# Interface edits in a nanobody designed against a bacterial nucleotidyltransferase domain-containing protein

The starting design was a 113-residue nanobody, modelled with its CDR2 and neighboring residues against a largely helical patch of a bacterial nucleotidyltransferase domain-containing protein. All structures and outcomes described here were computed predictions, and none was measured in an experiment.

Target sequence: MNRQDAKSAKKKISKRTPAVREARAIYTAPRSFPWMPITDEKIQQAAQKIANAAHPEKIILFGSFAYGTPTPDSDVDFFVVMKSRKLIRKRMMDLSDILDPRPFPVDIITRTPAELTHRLEIGDCFFKEIVNKGKVLYERRTS

Starting nanobody: DVQLQASGGGSVQAGGSLRLSCVASQNILNIDTMGWYRQVPGSQRERVALIAYNYIYYAGSVEGRFTISRDNAKNSIYLQMNNLKPEDSAVYYCRATKGGVYWGQGTQVTVSS

The two are predicted to dock like this:
Amino acid sequence: MNRQDAKSAKKKISKRTPAVREARAIYTAPRSFPWMPITDEKIQQAAQKIANAAHPEKIILFGSFAYGTPTPDSDVDFFVVMKSRKLIRKRMMDLSDILDPRPFPVDIITRTPAELTHRLEIGDCFFKEIVNKGKVLYERRTS
Amino acid sequence: DVQLQASGGGSVQAGGSLRLSCVASQNILNIDTMGWYRQVPGSQRERVALIAYNYIYYAGSVEGRFTISRDNAKNSIYLQMNNLKPEDSAVYYCRATKGGVYWGQGTQVTVSS
């Protein structure tokens, strides 16, 4: 059980469950955060920082900033597709460090091309939504 | 449930090109993934290329040489195979997923040196 990373990955993905996000309604967020407004330009700049440091195949914006209605409590959600032989937790730590200190609240998930392809093949609705509706912020040319 | 018909295999010399076609029995806009797999006798099938919505995957061994594409009007996907090598010789299968997994009949590709 503890050796099956699928449950850990699903828990990280489910961190965005409505229960956690619904708590945000209590805080009618302060009128001004240091990072506000979170603009498309700021989001693109963060993606470029990741691209320059990690050299990924693709960075996709997903969640409320891509196809929903962001609230003051919303994280900017990046999905990073990159080749790696490291364990997924190490990859996520490395990516998070690139944006430290964070310019705004951000959530980063990552998969290799092979891992993403496998999730899509088994019908994983979360990754299907990301690749279908997400906004590509960076893509390495592969002609 | 989804029927797939692959064609376009054949024999070519190394450095040559072939184009595989796969026609689906359903509107491919309703299919989650489509792709090409290949198998040599005695080995497992290996994924060569896949399309899922706005995402395309290639195996490292074919990246830069093979191009997957789709034509929604013809319910078809294609695999353009350029700069073919003897190690590309295999039976190529079209695969689709829509709730379940569906395979086409194989088409033989033979690359002679």
């Amino acid at each position: 059980m503890n050796r099956q990373d699928a449950k850990s990955a699903k828990k990280k993905i489910s961190k965005r469950t409505p229960a956690v996000r619904e708590a945000r309604a209590i805080y009618t967020a302060p009128r001004s955060f240091p990072w506000m407004p979170i603009t498309d330009e700021k989001i693109q700049q963060a993606a470029q920082k990741i691209a320059n440091a990690a050299h990924p195949e693709k960075i996709i914006l997903f969640g409320s900033f891509a196809y929903g209605t962001p609230t003051p409590d919303s994280d900017v959600d990046f999905f990073v597709v990159m080749k790696s032989r490291k364990l997924i937790r190490k990859r996520m730590m490395d990516l998070s460090d690139i944006l430290d200190p964070r310019p705004f609240p951000v959530d980063i998930i990552t998969r290799t091309p092979a891992e993403l392809t496998h999730r899509l093949e088994i019908g994983d609705c979360f990754f299907k939504e990301i690749v279908n509706k997400g906004k590509v912020l960076y893509e390495r040319r592969t002609s | 449930d989804v029927q797939l018909q692959a064609s376009g295999g054949g024999s070519v010399q190394a450095g040559g090109s072939l184009r595989l076609s796969c026609v689906a029995s359903q509107n491919i806009l309703n299919i989650d993934t489509m792709g090409w797999y290949r198998q040599v006798p005695g080995s497992q099938r290996e994924r060569v290329a896949l399309i899922a919505y706005n995402y395309i995957y290639y195996a490292g061994s074919v990246e830069g040489r093979f191009t997957i594409s789709r034509d929604n009007a013809k319910n078809s996907i294609y695999l353009q195979m350029n700069n073919l090598k003897p190690e590309d010789s295999a039976v190529y299968y079209c695969r689709a997923t829509k709730g379940g997994v569906y395979w086409g009949q194989g088409t033989q590709v033979t690359v002679s040196s």

Numbering is sequential along each chain rather than by an antibody scheme. In CDR2, L50, A52, Y53, N54, Y55 and Y57 together covered target P113, L116, T117, L120, E121, K128, V131 and N132. In CDR1, T33 touched target L120 and D32 formed a salt bridge with target K128. Framework Y37 and R47 joined R95 of CDR3 around target E121, while framework E63 paired with target K83. Each mutant was made from the running best and compared with it.

## CDR2 and its neighbors

Mutant 1 combined Y53A, Y57H and T97S. Y53 had rested against target K128, V131 and N132, and Y57 against target P113 and T117, while T97 only grazed target E121. The calculation strongly disfavored this mutant. No reliable binding arrangement emerged, possibly because two large aromatic side chains were reduced at once.

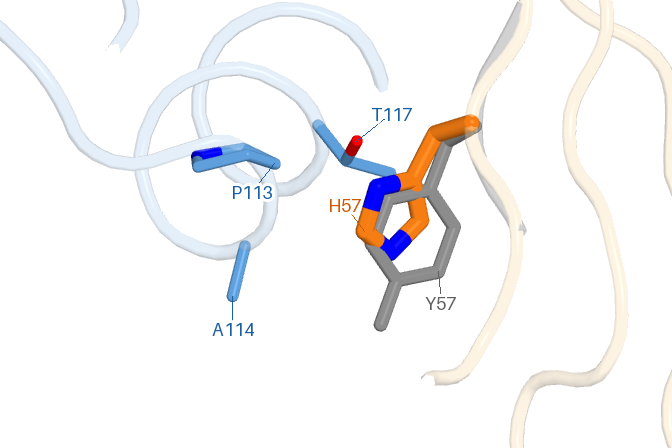
Y57H overlaid on the earlier pose near target P113, A114 and T117, with the old side chain gray, the new one orange and target residues blue. Here and below, any dashes link polar atoms that lie close in one sampled model; the description keeps to bonds found in a majority of the models.

Mutant 2 carried T33V, Y53Q and N54F. T33 had touched target L120, Y53 had spanned target K128, V131 and N132, and N54 had hydrogen-bonded to the backbone of the latter two. The modelled interface improved greatly, and this became the running best. V33 retained the contact with target L120, and the backbones of Q53 and D32 bonded to target N132. F54 lay across target V131 through G134 and V136, with its backbone bonding to target K58 and V131. Elsewhere, A52 reached target V131 and R47 packed against target E121, which lost its L50 contact and R95 salt bridge. Burial of the phenyl ring and the new backbone bonds plausibly drove the gain, although no edit was isolated.

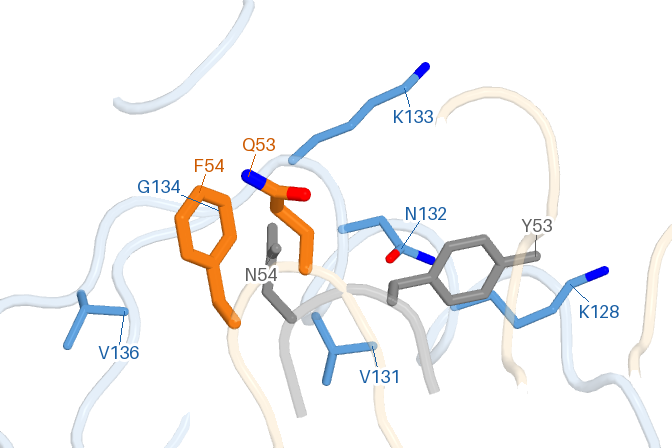
N54F and Y53Q beside target K128, V131 through G134, and V136.

Mutant 3 introduced L50F, Q53M and R95K, at positions that had contacted target T117, N132 and the E121 backbone, respectively. The combination was predicted to be severely damaging. The nanobody could not be placed with confidence; crowding by phenylalanine or the shorter reach of lysine may have contributed.

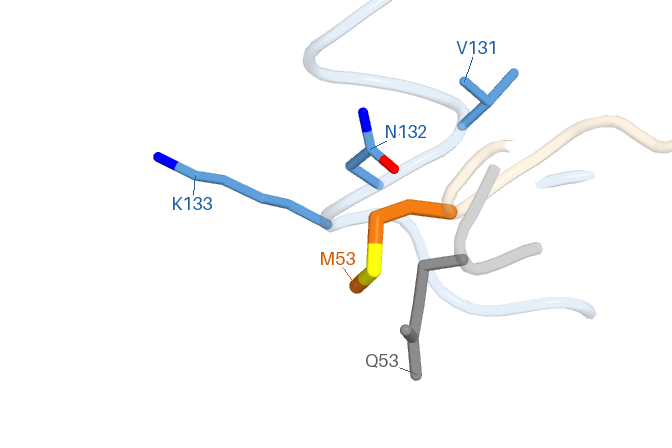
Q53M overlaid on the earlier pose near target V131, N132 and K133.

## The CDR1 and CDR2 surface

In mutant 4, D32T, V33Y and A52I changed the salt-bridge partner of target K128 and the small residues against target L120 and V131. Predicted affinity decreased sharply. No dependable complex was obtained, perhaps because a charge pair was lost while bulk was added in a confined space.

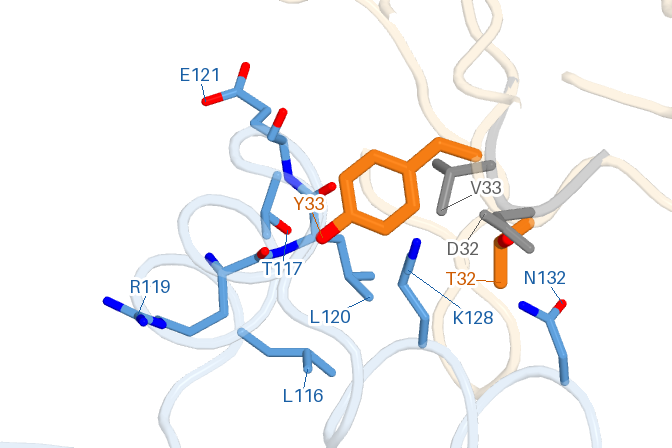
V33Y and D32T overlaid on the earlier pose near target L120, E121, K128 and N132.

Mutant 5 joined A52I to Q53H and Y57L. The outgoing residues had touched target V131, N132, and P113 with T117, respectively. This mutant was expected to be a much weaker binder, and its position on the target was uncertain. The recurrence of A52I suggested limited room there, though the other edits could equally have been responsible.

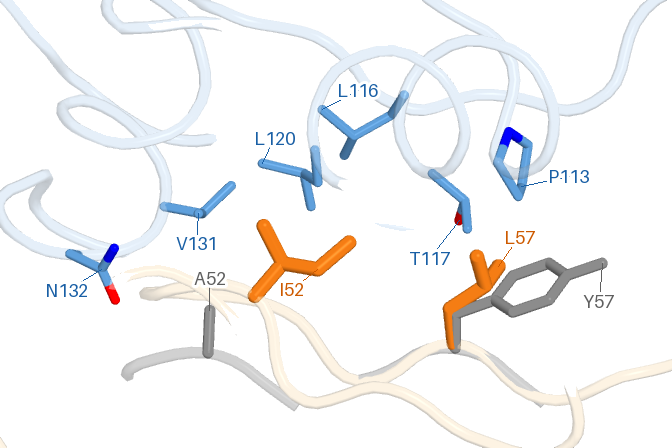
Y57L and A52I overlaid on the earlier pose near target P113, T117, L120 and V131.

Mutant 6 comprised D32E, F54S and Y55N. D32 had paired with target K128, and F54 had covered the target segment beginning at V131. Y55 had lain against target L116, L120 and V131, hydrogen-bonding to target T117 and the P113 backbone. The modelled interface deteriorated drastically, leaving no credible arrangement. Small polar side chains probably could not replace two rings on this partly hydrophobic surface.

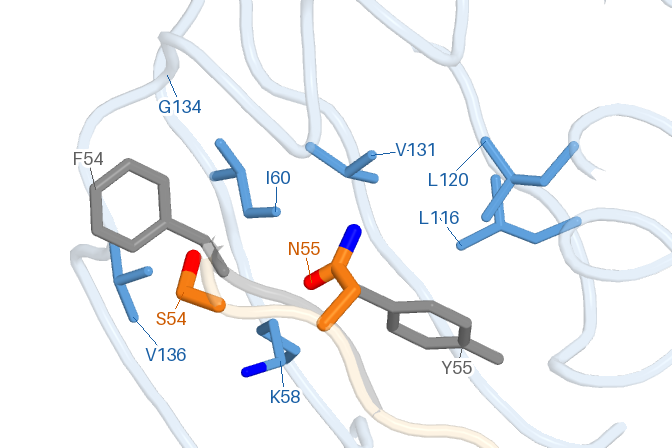
F54S and Y55N overlaid on the earlier pose near target L116, L120, V131 and V136.

Mutant 7 paired D32T with Q53M. Both original residues had bonded through their backbones to target N132, and D32 had also engaged target K128. The pair was heavily disfavored by the calculation and gave no trustworthy placement. Because backbone bonds can survive a side-chain change, the missing charge was a plausible cause, but a cost from methionine was not excluded.

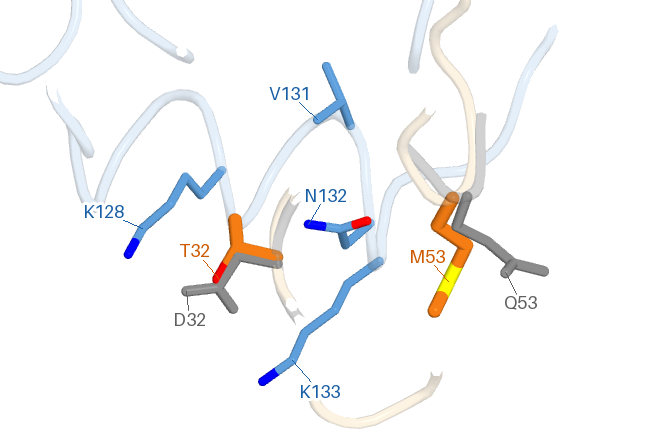
D32T and Q53M overlaid on the earlier pose near target K128, V131, N132 and K133.

## Position 55 and the target helix

Mutant 8 contained L50N, Y55I and Y57H. All three outgoing residues had contacted target T117, with the tyrosines also reaching target P113. Predicted affinity fell steeply. No new contacts could be assigned reliably, but isoleucine lacks both the ring and the hydroxyl of Y55, and asparagine would make position 50 more polar.

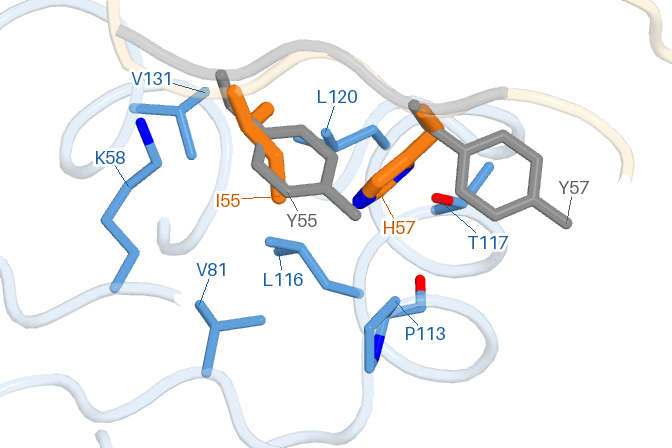
Y55I and Y57H overlaid on the earlier pose near target P113, L116, T117 and L120.

In mutant 9, D32L and Y55G replaced the acid facing target K128 and the ring against target L116, L120 and V131. These edits were predicted to be highly damaging, and the complex was poorly defined. Glycine probably left a gap over the hydrophobic patch, while leucine could not pair with lysine.

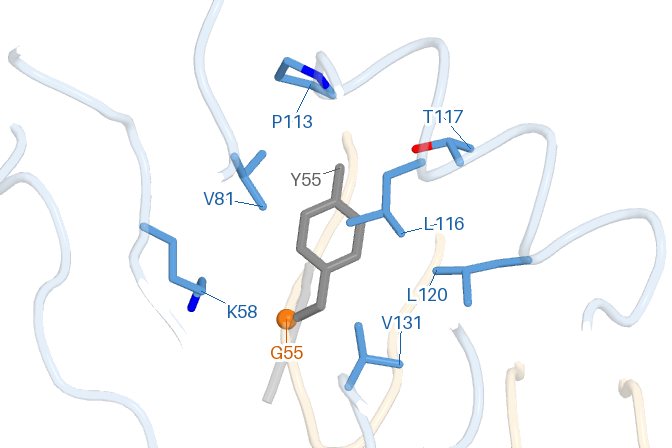
Y55G overlaid on the earlier pose near target P113, L116, L120 and V131.

Mutant 10 placed D32S and Y55T at the same positions, opposite target K128 and the hydrophobic patch. It too was expected to bind far more weakly, and it adopted no convincing orientation. Short hydroxyl-bearing residues apparently could not supply the combination of aspartate's charge and tyrosine's reach.

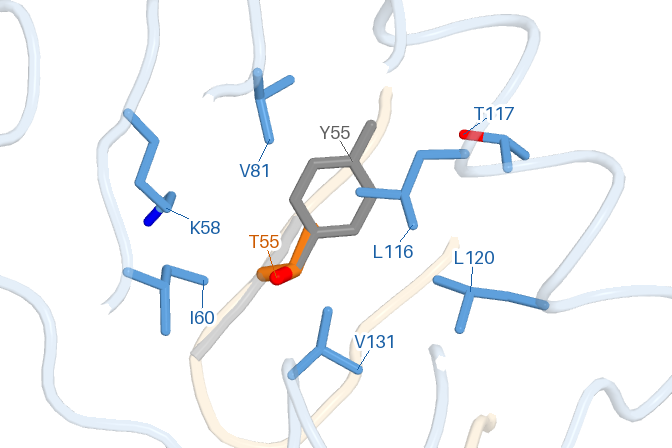
Y55T overlaid on the earlier pose near target L116, T117, L120 and V131.

Mutant 11 brought together V33T, L50Y and Y57F. V33 had touched target L120, L50 target T117, and Y57 target P113 and T117. The modelled interface deteriorated severely, and no reliable geometry remained. Since the starting complex had accommodated T33, added bulk at position 50 or the missing hydroxyl at position 57 seemed likelier causes.

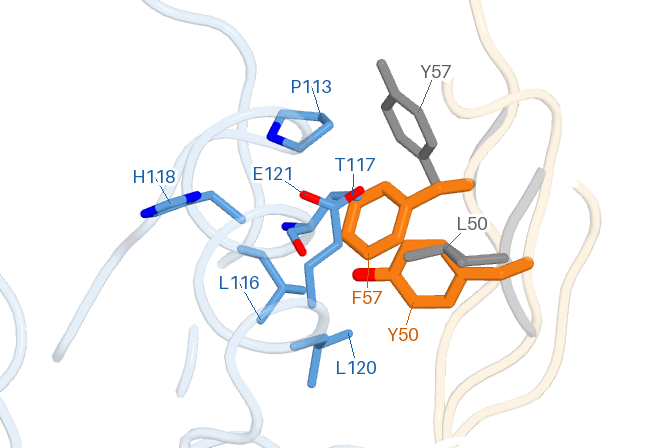
Y57F and L50Y overlaid on the earlier pose near target P113, T117, L120 and E121.

## Contacts around target N132 and E121

Mutant 12 combined L29S with the reversions Q53Y and F54N. L29 had made no persistent contact, Q53 had met target N132, and F54 had covered target V131 through G134 and V136. Predicted affinity decreased. S29 likewise found no steady partner and Y53 regained its original contacts, but N54 only brushed target K58, V131 and V136. The D32 bond to target N132 and the A52 contact with target V131 also disappeared. As V33 was retained, this supported a contribution from the Q53 and F54 pair in mutant 2.

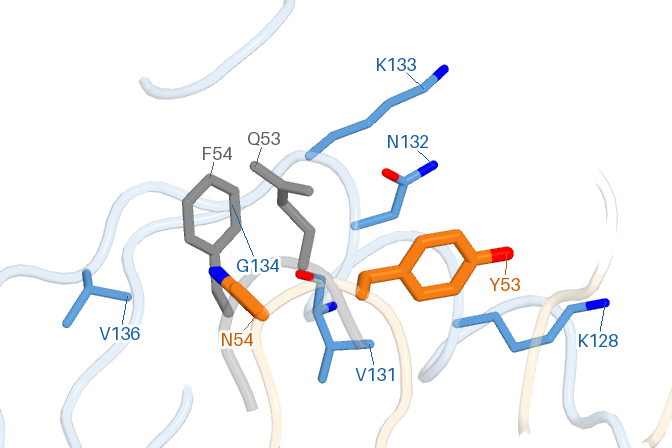
F54N and Q53Y beside target K128, V131 through G134, and V136.

Mutant 13 carried L50K and R95Y, where leucine had touched target T117 and arginine had bonded to the backbone of target E121. The calculation strongly disfavored it and yielded no secure placement. Any attraction between the new lysine and target E121 apparently failed to offset the loss of leucine and arginine.

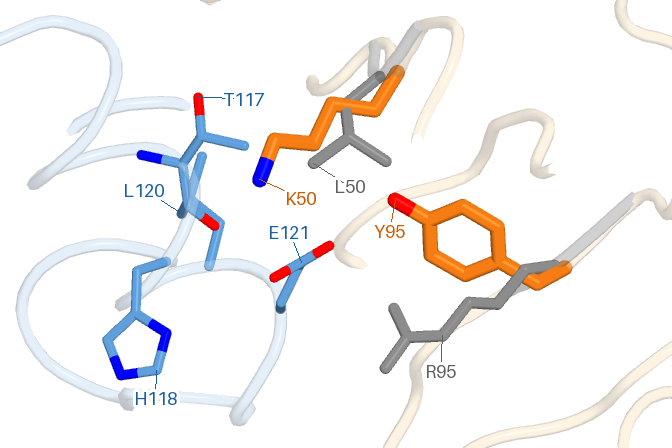
L50K and R95Y overlaid on the earlier pose near target T117, H118, L120 and E121.

In mutant 14, Q53Y and Y57D altered the neighbor of target N132 and the ring against target P113 and T117. The result was expected to be a much weaker binder. Y53 preserved the contacts of Q53, whereas D57 exchanged ring packing for a hydrogen bond to target T117, from which L50 disengaged. This pattern implicated Y57D, perhaps because one hydrogen bond poorly repaid the lost packing and the cost of desolvating a charge.

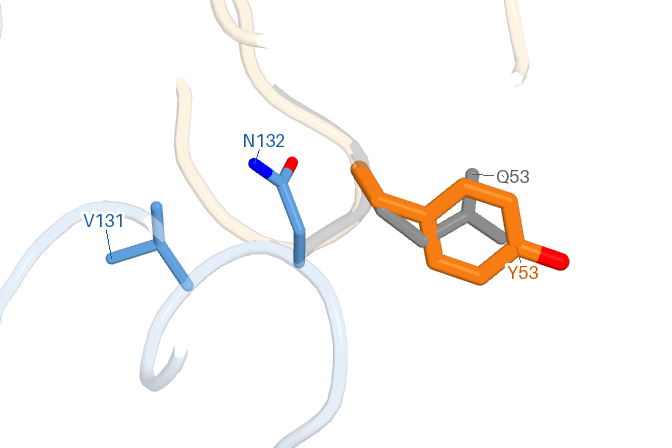
Q53Y beside target V131 and N132.

Mutant 15 introduced F54Y and R95Y, at residues that had contacted the target segment beginning at V131 and the backbone of target E121, respectively. A large decrease in affinity was predicted, with no well-defined complex. R95Y was shared with mutant 13 and was therefore suspect, although the extra hydroxyl at position 54 might also have fitted poorly.

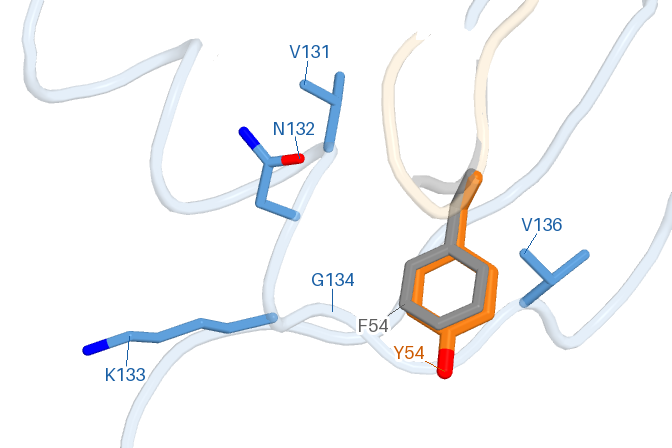
F54Y beside target V131 through G134 and V136.

## CDR3 and the contacts with target K128 and T117

Mutant 16 paired Y57H with T97N. Y57 had rested on target P113 and T117, while T97 had only skimmed target L120, E121 and K128. The pair was predicted to be highly advantageous and was carried forward in the running best. H57 stayed against target T117, and N97 formed a hydrogen bond to target K128. L50 shifted from target T117 to L120, and F54 lost contact with target K133. The longer reach of asparagine offered a plausible explanation, but the two edits were not separated. Y57H had also appeared in mutants 1 and 8, showing that a disfavored combination need not condemn each of its edits.

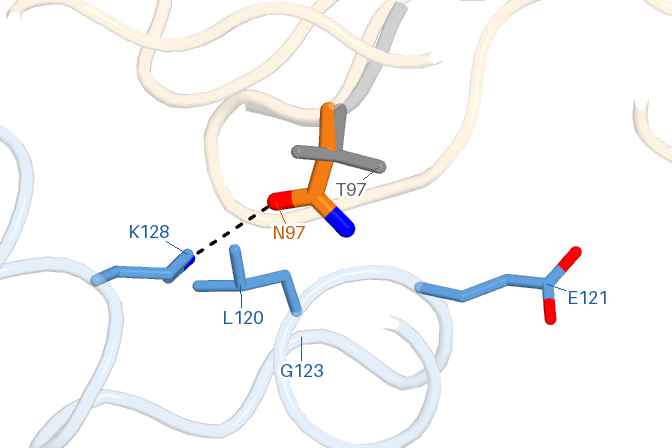
T97N beside target L120, E121, G123 and K128.

Mutant 17 comprised D32L, Y55F and G99F. D32 had paired with target K128, which G99 scarcely touched, and Y55 had hydrogen-bonded to target P113 and T117. The modelled interface deteriorated greatly, and the nanobody's position became uncertain. Removing both the carboxylate and the tyrosine hydroxyl probably mattered, although replacing a flexible glycine could also have disturbed CDR3.

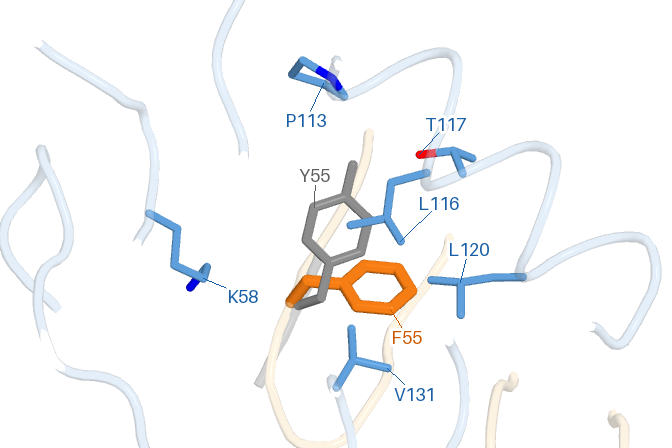
Y55F overlaid on the earlier pose near target P113, L116, T117 and L120.

Mutant 18 contained H57Y and G99R, at positions that had rested on target T117 and grazed target K128, respectively. It was disfavored by the calculation. Y57 and R99 made essentially the same contacts as their predecessors, so the contacts did not explain the decline.

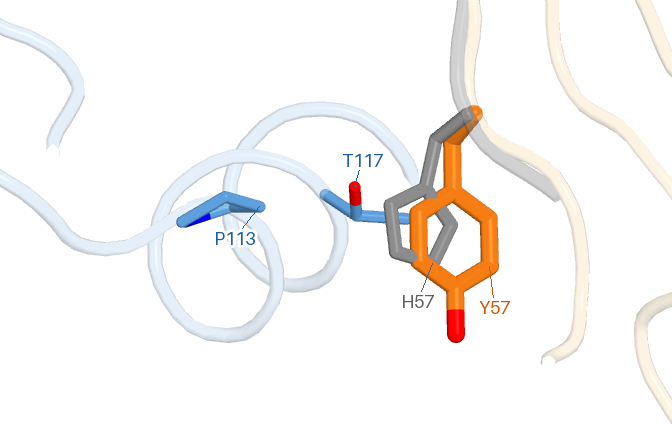
H57Y beside target P113 and T117.

## The interface as a whole

Mutant 16 was the best design overall and was expected to be a much stronger binder than the starting nanobody. It carried T33V, Y53Q, N54F, Y57H and T97N, and its interface was predicted with confidence.

Final nanobody: DVQLQASGGGSVQAGGSLRLSCVASQNILNIDVMGWYRQVPGSQRERVALIAQFYIHYAGSVEGRFTISRDNAKNSIYLQMNNLKPEDSAVYYCRANKGGVYWGQGTQVTVSS

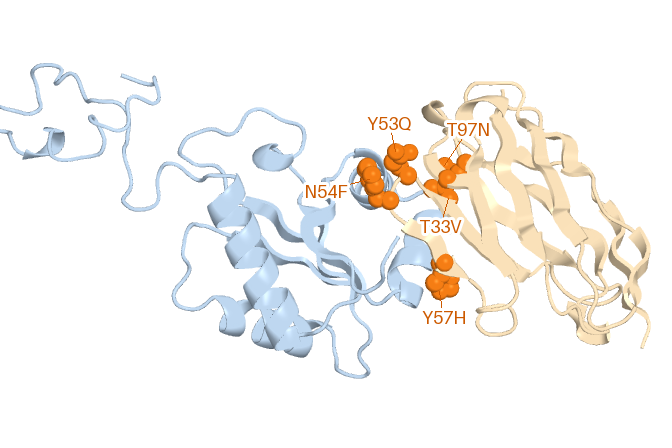
The whole final complex, with the target pale blue, the nanobody pale orange and side chains that differ from the start shown as orange spheres.

The predictions favored a binder with an aromatic center: F54 over target V131, N132 and V136, and Y55 against target L116, L120 and V131, with its hydroxyl available to target P113 and T117. Around these, they favored the compact nonpolar residues V33, L50 and A52, together with Q53 beside target N132 and a ring at position 57, histidine in the best design, against target T117. The two charged target residues flanking this patch were best served by polar partners, with D32 and N97 meeting target K128, and Y37, R47 and R95 meeting target E121.

The predictions disfavored combinations that placed bulkier residues at binder positions 33, 50 or 52, replaced D32, F54, Y55 or R95, put an acid at position 57, or enlarged G99. Because every mutant carried several edits, these preferences were better supported as a pattern than as rules for single positions.